Client: The target is an anti-sigma factor antagonist from Rhodospirillales: MEKRGIQYRLADDGDHLTVALEGRLDFAAERQFQELLADLVVSRKRRVTFDLSGLSHIDSVGLGLLYIAREDLGKVNIALALLRPRETVLRMLELTETTKIFAITR

The starting binder is a nanobody: EVQLVESGGGLVQPGGSLRLSCAASGYFFLIRAMGWYRQAPGKGREFVAAITRTGITDYADSVKGRFTISRDNSKNTVYLQMNSLRAEDTAVYYCAANDGYYSSPPYWGQGTQVTVSS

Predicted starting complex, target first:
């Protein structure tokens, strides 16, 4: 069985795009996540939400990817929010004080 | 270098339809988004529609519900299906492509004329 990095689904509501992330946000996800981010930067959306409810794991690489996304989207005036981090992912965001940096909805 | 070639413009009656195409060539792997802008005589260039590589779309309010953008990544071609055309849609339509760098100007095609007239 081949392991996958990250999977995502898009819900497009006109000016607002929700990206539901599933799986693990770690080094294996980096390529796929950066391809997604490149699309988001040129998407012309006003708001992007990463729905983390399907995310089972995040590490220091994954946190870096979220910070890169915040910076890149911010440069093109796209507001980024995080939605429903769960269990160990929520704990990692709290321990690293990432909850102070991002708009997070529980 | 990216080259954009538009086609499909023409003269059509109000209420009619046209389908524009824009084929990208050259270093098209740099392209993240493609789309359409238009410019009526004496007016500035205005956004019409755009689509990303993964299918995320955006439309100007004036064309929502009437125009549909689509993309064939295997042909590096974007299409604009224009339905229920009105006189105010008369313009030169320009294909545009964006490489994902927020500071980079878009690549532009040479334009194709769309005229909606009785």
């Amino acid at each position: 069985m081949e392991k996958r990095g990250i999977q995502y689904r898009l819900a497009d509501d006109g000016d607002h795009l929700t990206v539901a992330l599933e799986g693990r946000l770690d080094f294996a996800a980096e390529r796929q996540f950066q391809e997604l981010l490149a699309d988001l930067v040129v998407s012309r959306k006003r708001r992007v939400t990463f729905d983390l409810s399907g995310l089972s794991h995040i590490d220091s690489v994954g946190l870096g990817l979220l910070y890169i996304a915040r910076e890149d989207l911010g440069k093109v005036n796209i507001a980024l929010a995080l939605l429903r981090p769960r269990e160990t992912v929520l704990r990692m965001l709290e321990l690293t004080e990432t909850t102070k940096i991002f708009a997070i909805t529980r | 270098e990216v080259q954009l070639v538009e086609s499909g413009g023409g003269l059509v009656q109000p209420g009619g339809s046209l389908r524009l195409s824009c084929a990208a060539s050259g270093y098209f792997f740099l392209i993240r988004a493609m789309g359409w802008y238009r410019q009526a005589p004496g007016k500035g260039r205005e956004f019409v529609a755009a689509i990303t590589r993964t299918g995320i779309t955006d439309y100007a309010d004036s064309v929502k519900g009437r125009f549909t953008i689509s993309r064939d990544n295997s042909k590096n071609t974007v299409y604009l299906q224009m339905n229920s055309l009105r006189a105010e849609d008369t313009a030169v339509y320009y294909c545009a492509a964006n490489d994902g760098y927020y500071s980079s100007p878009p690549y532009w095609g040479q334009g194709t004329q769309v005229t909606v007239s009785s």

Where do they meet?

Consultant: Mainly along a target helix bearing acidic E35 and D39 and hydrophobic V42, and the following loop with R44 and K45. With each chain numbered sequentially, not by an antibody scheme, binder R32 in CDR1 forms a salt bridge with E35. In CDR2, T52 and T54 hydrogen-bond to target D39, I56 rests against target L10 and L17, and D58 pairs with target R44. All structures and changes in binding here come from computation, not experiment.

Client: What does R53Y+N98V do to the binder?

Consultant: Predicted binding is reduced. Binder R53 only grazes target E35 and D39, as N98 in CDR3 does target V42. The mutant cannot be placed reliably, and such light contacts leave the loss unexplained.

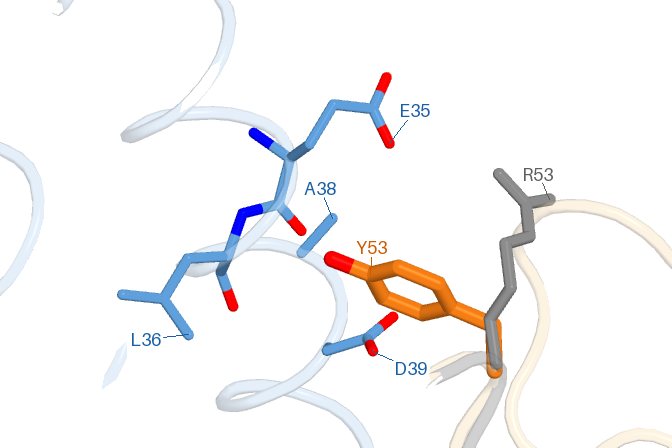
R53Y overlaid near target E35 and D39, with the old side chain gray, the new one orange and target residues blue. Throughout, dashed lines are the polar contacts of just the one model drawn; only those that persist from model to model count as bonds in the text.

Client: What about A50D+T54Q+G100W?

Consultant: This mutant is expected to be a weaker binder. Glutamine may be too long to keep T54's hydrogen bonds to target D39, and tryptophan may crowd the helix near target V42. With no dependable structure, both are guesses.

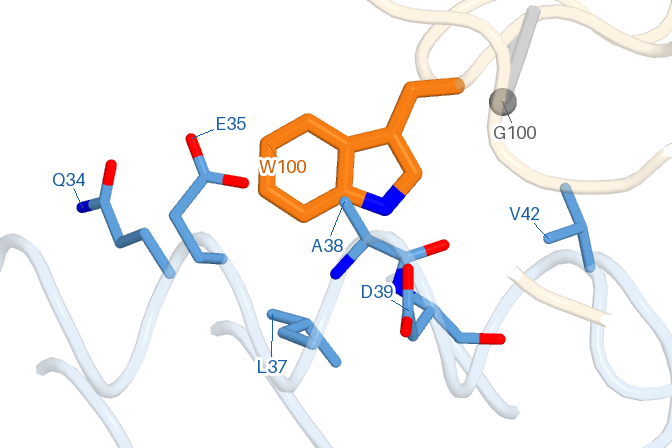
G100W overlaid beside target A38, D39 and V42.

Client: And R32S+T54Y+G100M?

Consultant: These edits are predicted to destabilize the complex. The new arrangement is uncertain, but serine cannot replace R32's salt bridge to target E35, and tyrosine may fit poorly beside target D39.

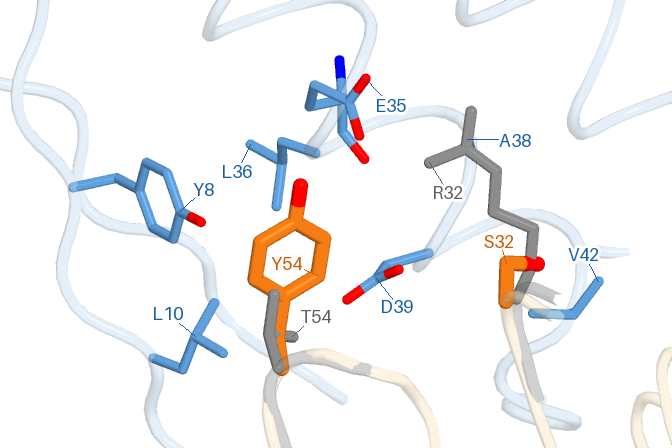
T54Y and R32S overlaid near target E35, D39 and V42.

Client: How does T54S+Y101T fare?

Consultant: Predicted binding is improved, making this the current lead. Serine retains threonine's hydroxyl and the hydrogen bonds to target D39, with less packing. Binder position 101 has no lasting contact before or after, so the contacts don't explain the gain.

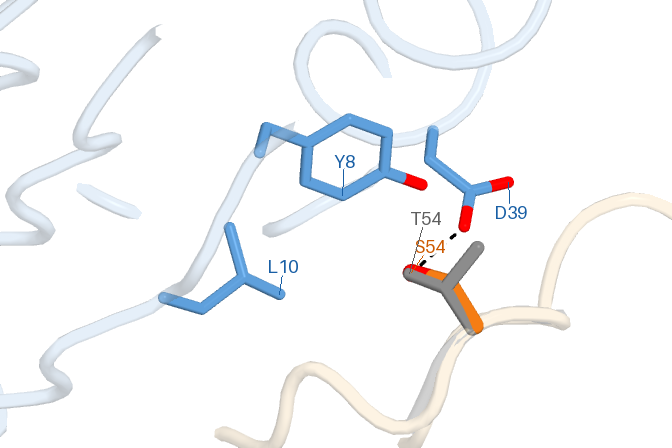
T54S beside target Y8, L10 and D39.

Client: Suppose that lead gets N98V+Y102D.

Consultant: The result is expected to be a weaker binder. In the lead, Y102 lies against target V41 and V76. Trading its ring for a charge may cost hydrophobic contact, though the mutant's placement is unresolved.

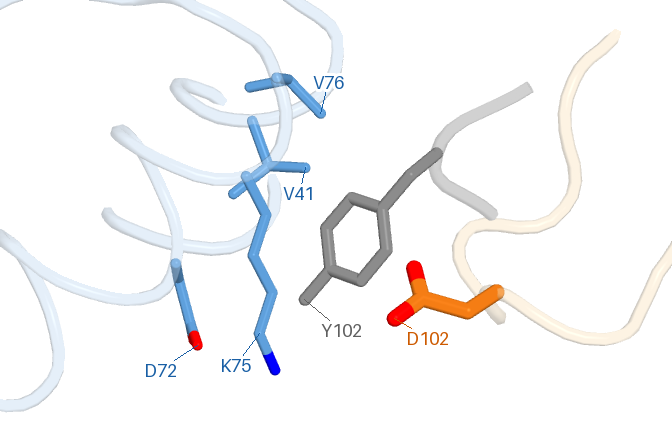
Y102D overlaid near target V41, K75 and V76.

Client: What happens with T52A+T57I+D58E?

Consultant: Predicted binding is greatly reduced. Binder T52 nestles among target D39, V42 and S43, T57 makes a backbone hydrogen bond to target K45, and D58 pairs with target R44. No trustworthy structure emerges, but alanine may leave a gap and the longer glutamate may misplace the charge.

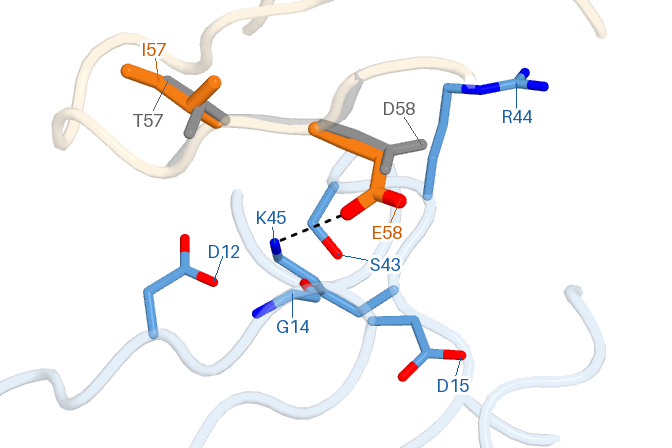
D58E and T57I near target D15, R44 and K45.

Client: And with R53Y+D99L+T101R?

Consultant: The combination is predicted to stabilize the complex and becomes the current lead. Binder Y53 just brushes target D39, and positions 99 and 101 still make no persistent contact, but binder S54 and I56 now press against D39. The benefit may be indirect, and no single edit can claim it.

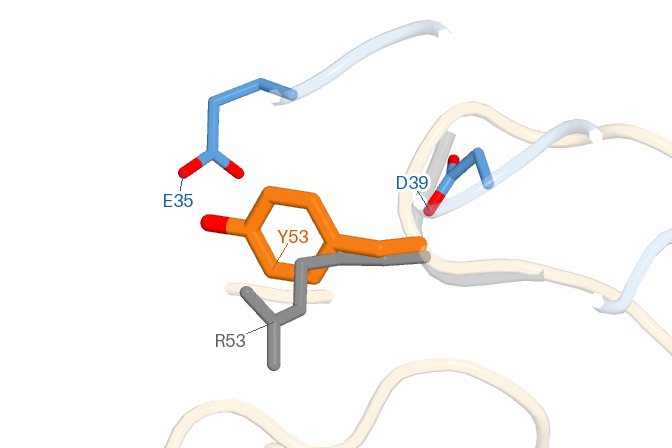
R53Y beside target E35 and D39.

Client: How about R32V+T52N?

Consultant: A much weaker binder is expected. In the lead, R32 forms salt bridges with both target E35 and D39, and T52 hydrogen-bonds to D39. Valine removes the charge and asparagine reshapes a snug contact, which may be why no clear binding mode appears.

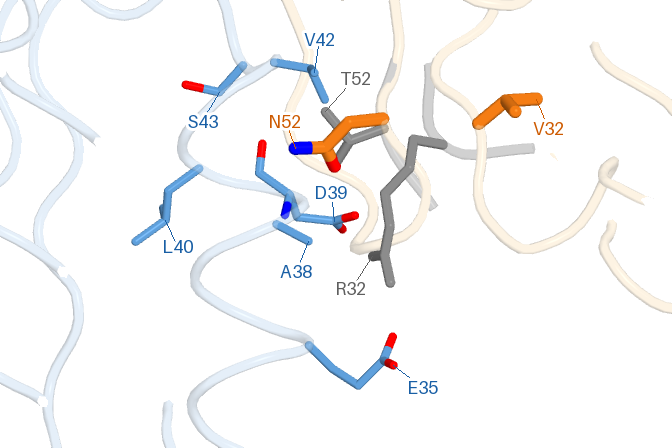
R32V and T52N overlaid near target E35, D39 and V42.

Client: What does Y53R+D58N give?

Consultant: Predicted binding is reduced. The restored R53 only skims the target. Binder N58 hydrogen-bonds to the backbone of target R44, and framework Y37 gains a bond to that residue too, but D58's salt bridge is gone. Neutral hydrogen bonds seem a poor substitute for the charge pair.

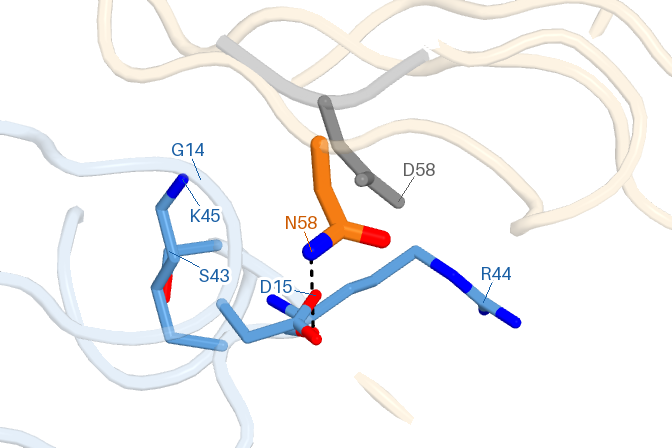
D58N beside target D15, R44 and K45.

Client: And A33E+S54H+D58W?

Consultant: These are predicted to destabilize the complex severely. Binder E33 gains a salt bridge to target R44 while W58 gives one up, and H54 keeps the hydrogen bonds to target D39. However, A33's contact with target V42 disappears, as does T52's packing against target V42 and S43. Disturbing that close fit is a plausible cause.

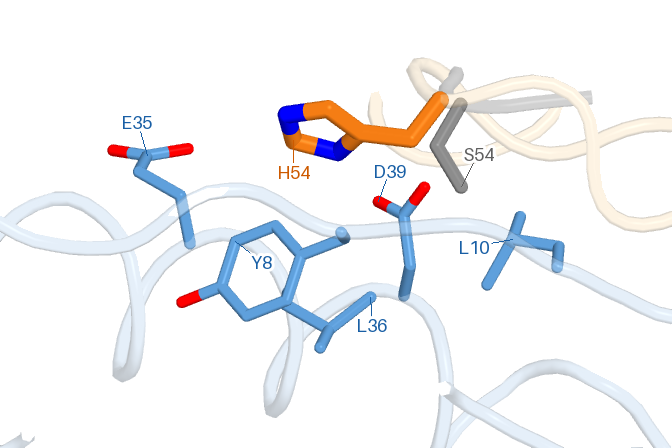
S54H near target E35, L36 and D39.

Client: What is the effect of A50L+I56R+T57S?

Consultant: Predicted binding is sharply reduced. Binder I56 covers target L10 and L17, a greasy patch unlikely to welcome arginine, and leucine at 50 might crowd target R44. The new contacts cannot be established.

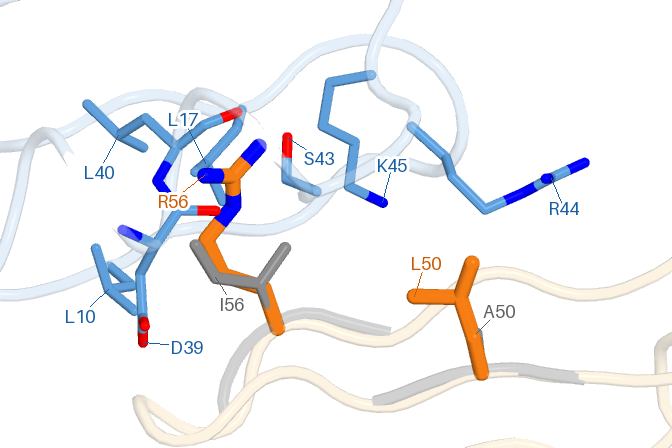
I56R and A50L overlaid near target L10, L17 and R44.

Client: What about N98V+Y102D+P106D?

Consultant: This mutant is expected to be a much stronger binder and takes over as the current lead. None of the three old residues holds a steady contact in the previous lead. Now binder V98 and S103 close around target V42, D102 lightly meets target V41, V42 and V76, and D106 stays uninvolved. Better burial of V42 may outweigh some lost contact with target E35 and D39.

Client: Didn't N98V+Y102D come up earlier?

Consultant: Yes, with reduced predicted binding. Here it comes with P106D and follows R53Y+D99L+T101R, and Y102 no longer has packing to lose. Context appears to matter, though these influences can't be separated.

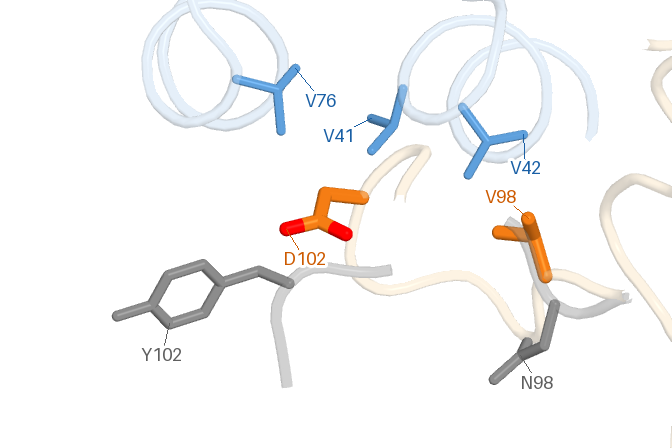
Y102D and N98V near target V41, V42 and V76, with the earlier binder overlaid on the mutant's pose.

Client: How does Y53A+G100F+D102E compare?

Consultant: Predicted binding is far lower. All three original residues touch the target only lightly, and the mutant has no reliable placement, so contacts say little. Binder G100, near target V41 and V42, may provide room or flexibility that phenylalanine cannot.

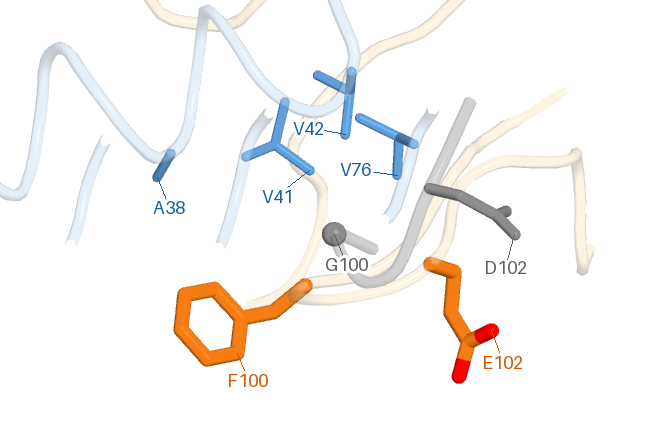
G100F and D102E overlaid near target V41, V42 and V76.

Client: And S54R+V98F+R101I?

Consultant: That set is predicted to destabilize the complex strongly. Binder S54 hydrogen-bonds to target D39, V98 fits against target V42, and R101 is peripheral. Arginine and phenylalanine may overfill the first two sites, although their positions are uncertain.

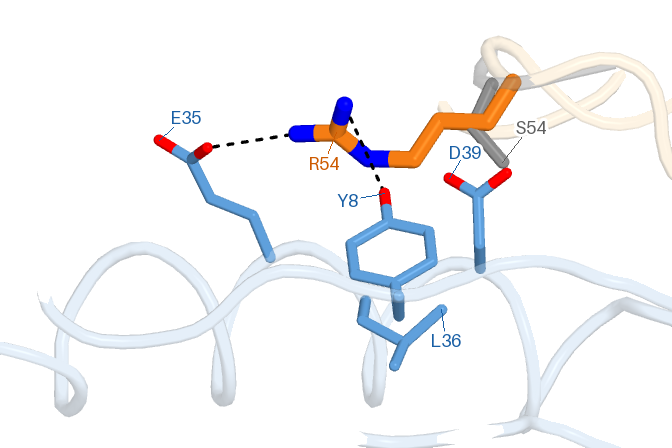
S54R near target Y8, E35 and D39.

Client: What follows from R32Y+I56M?

Consultant: It is expected to be a far weaker binder. Tyrosine cannot reproduce R32's salt bridges to target E35 and D39, and flexible methionine may cover target L10 and L17 less neatly. There is no firm structure to confirm either.

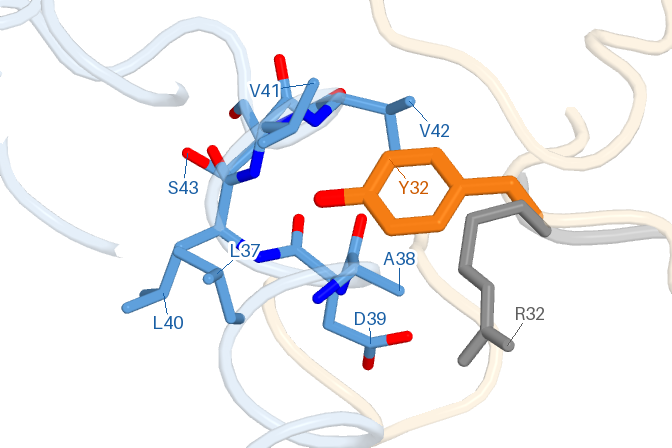
R32Y overlaid beside target A38, D39 and V42.

Client: How about R32H+T52D?

Consultant: Predicted binding is heavily reduced. Histidine is shorter than arginine and mostly neutral, while aspartate puts a negative charge where T52 hydrogen-bonds to target D39. The geometry is unsettled, but lost attraction and added repulsion seem likely.

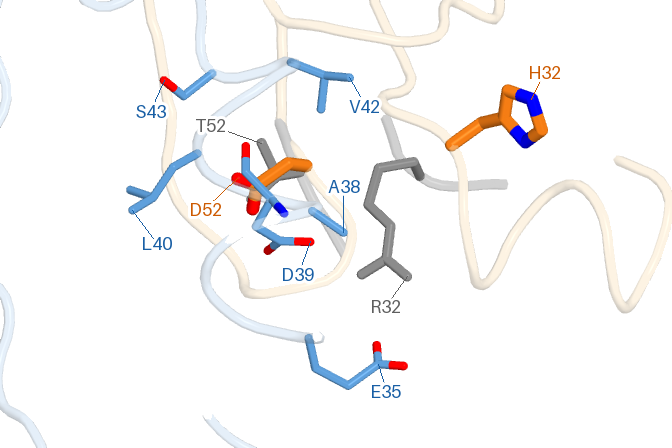
R32H and T52D overlaid near target E35, D39 and S43.

Client: And T52L+G55L+R101K?

Consultant: A much weaker binder is predicted. Leucine lacks the hydroxyl that T52 offers target D39, and replacing G55 may strain the CDR2 turn. Without a credible model of the complex, neither can be singled out.

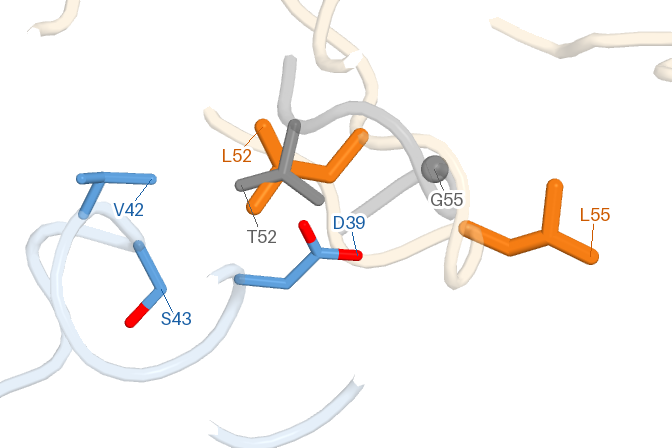
T52L and G55L beside target D39, V42 and S43.

Client: Which design comes out best overall?

Consultant: The current lead, which differs from the start by R53Y+T54S+N98V+D99L+Y101R+Y102D+P106D. It is expected to be a much stronger binder than the start, and its interface is predicted with confidence. Its sequence is: EVQLVESGGGLVQPGGSLRLSCAASGYFFLIRAMGWYRQAPGKGREFVAAITYSGITDYADSVKGRFTISRDNSKNTVYLQMNSLRAEDTAVYYCAAVLGRDSSPDYWGQGTQVTVSS

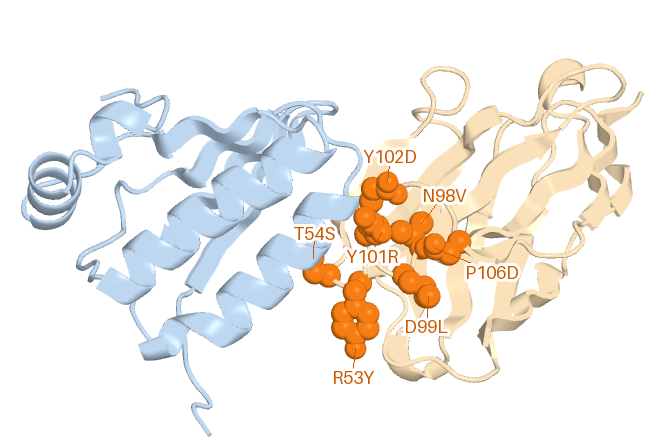
The whole final complex, with the target pale blue, the binder pale orange and side chains that differ from the start as orange spheres.

Client: So what does this target want from a binder?

Consultant: The predictions favor arginine at binder position 32 to engage target E35 and D39, small hydroxyl side chains at 52 and 54 to hydrogen-bond to D39, and aspartate at 58 opposite target R44. They also favor compact residues around target V42, here binder A33, T52, V98 and S103, and a hydrophobic isoleucine at 56 over target L10 and L17. Framework F47 and a backbone bond from binder T57 help hold the target's R44 and K45 loop.

They argue against removing the charge at binder 32 or 58, replacing T52, putting a charge at 33 or 56, or adding bulk at 54 or 100. Since every mutant combines edits, each of these preferences remains an inference.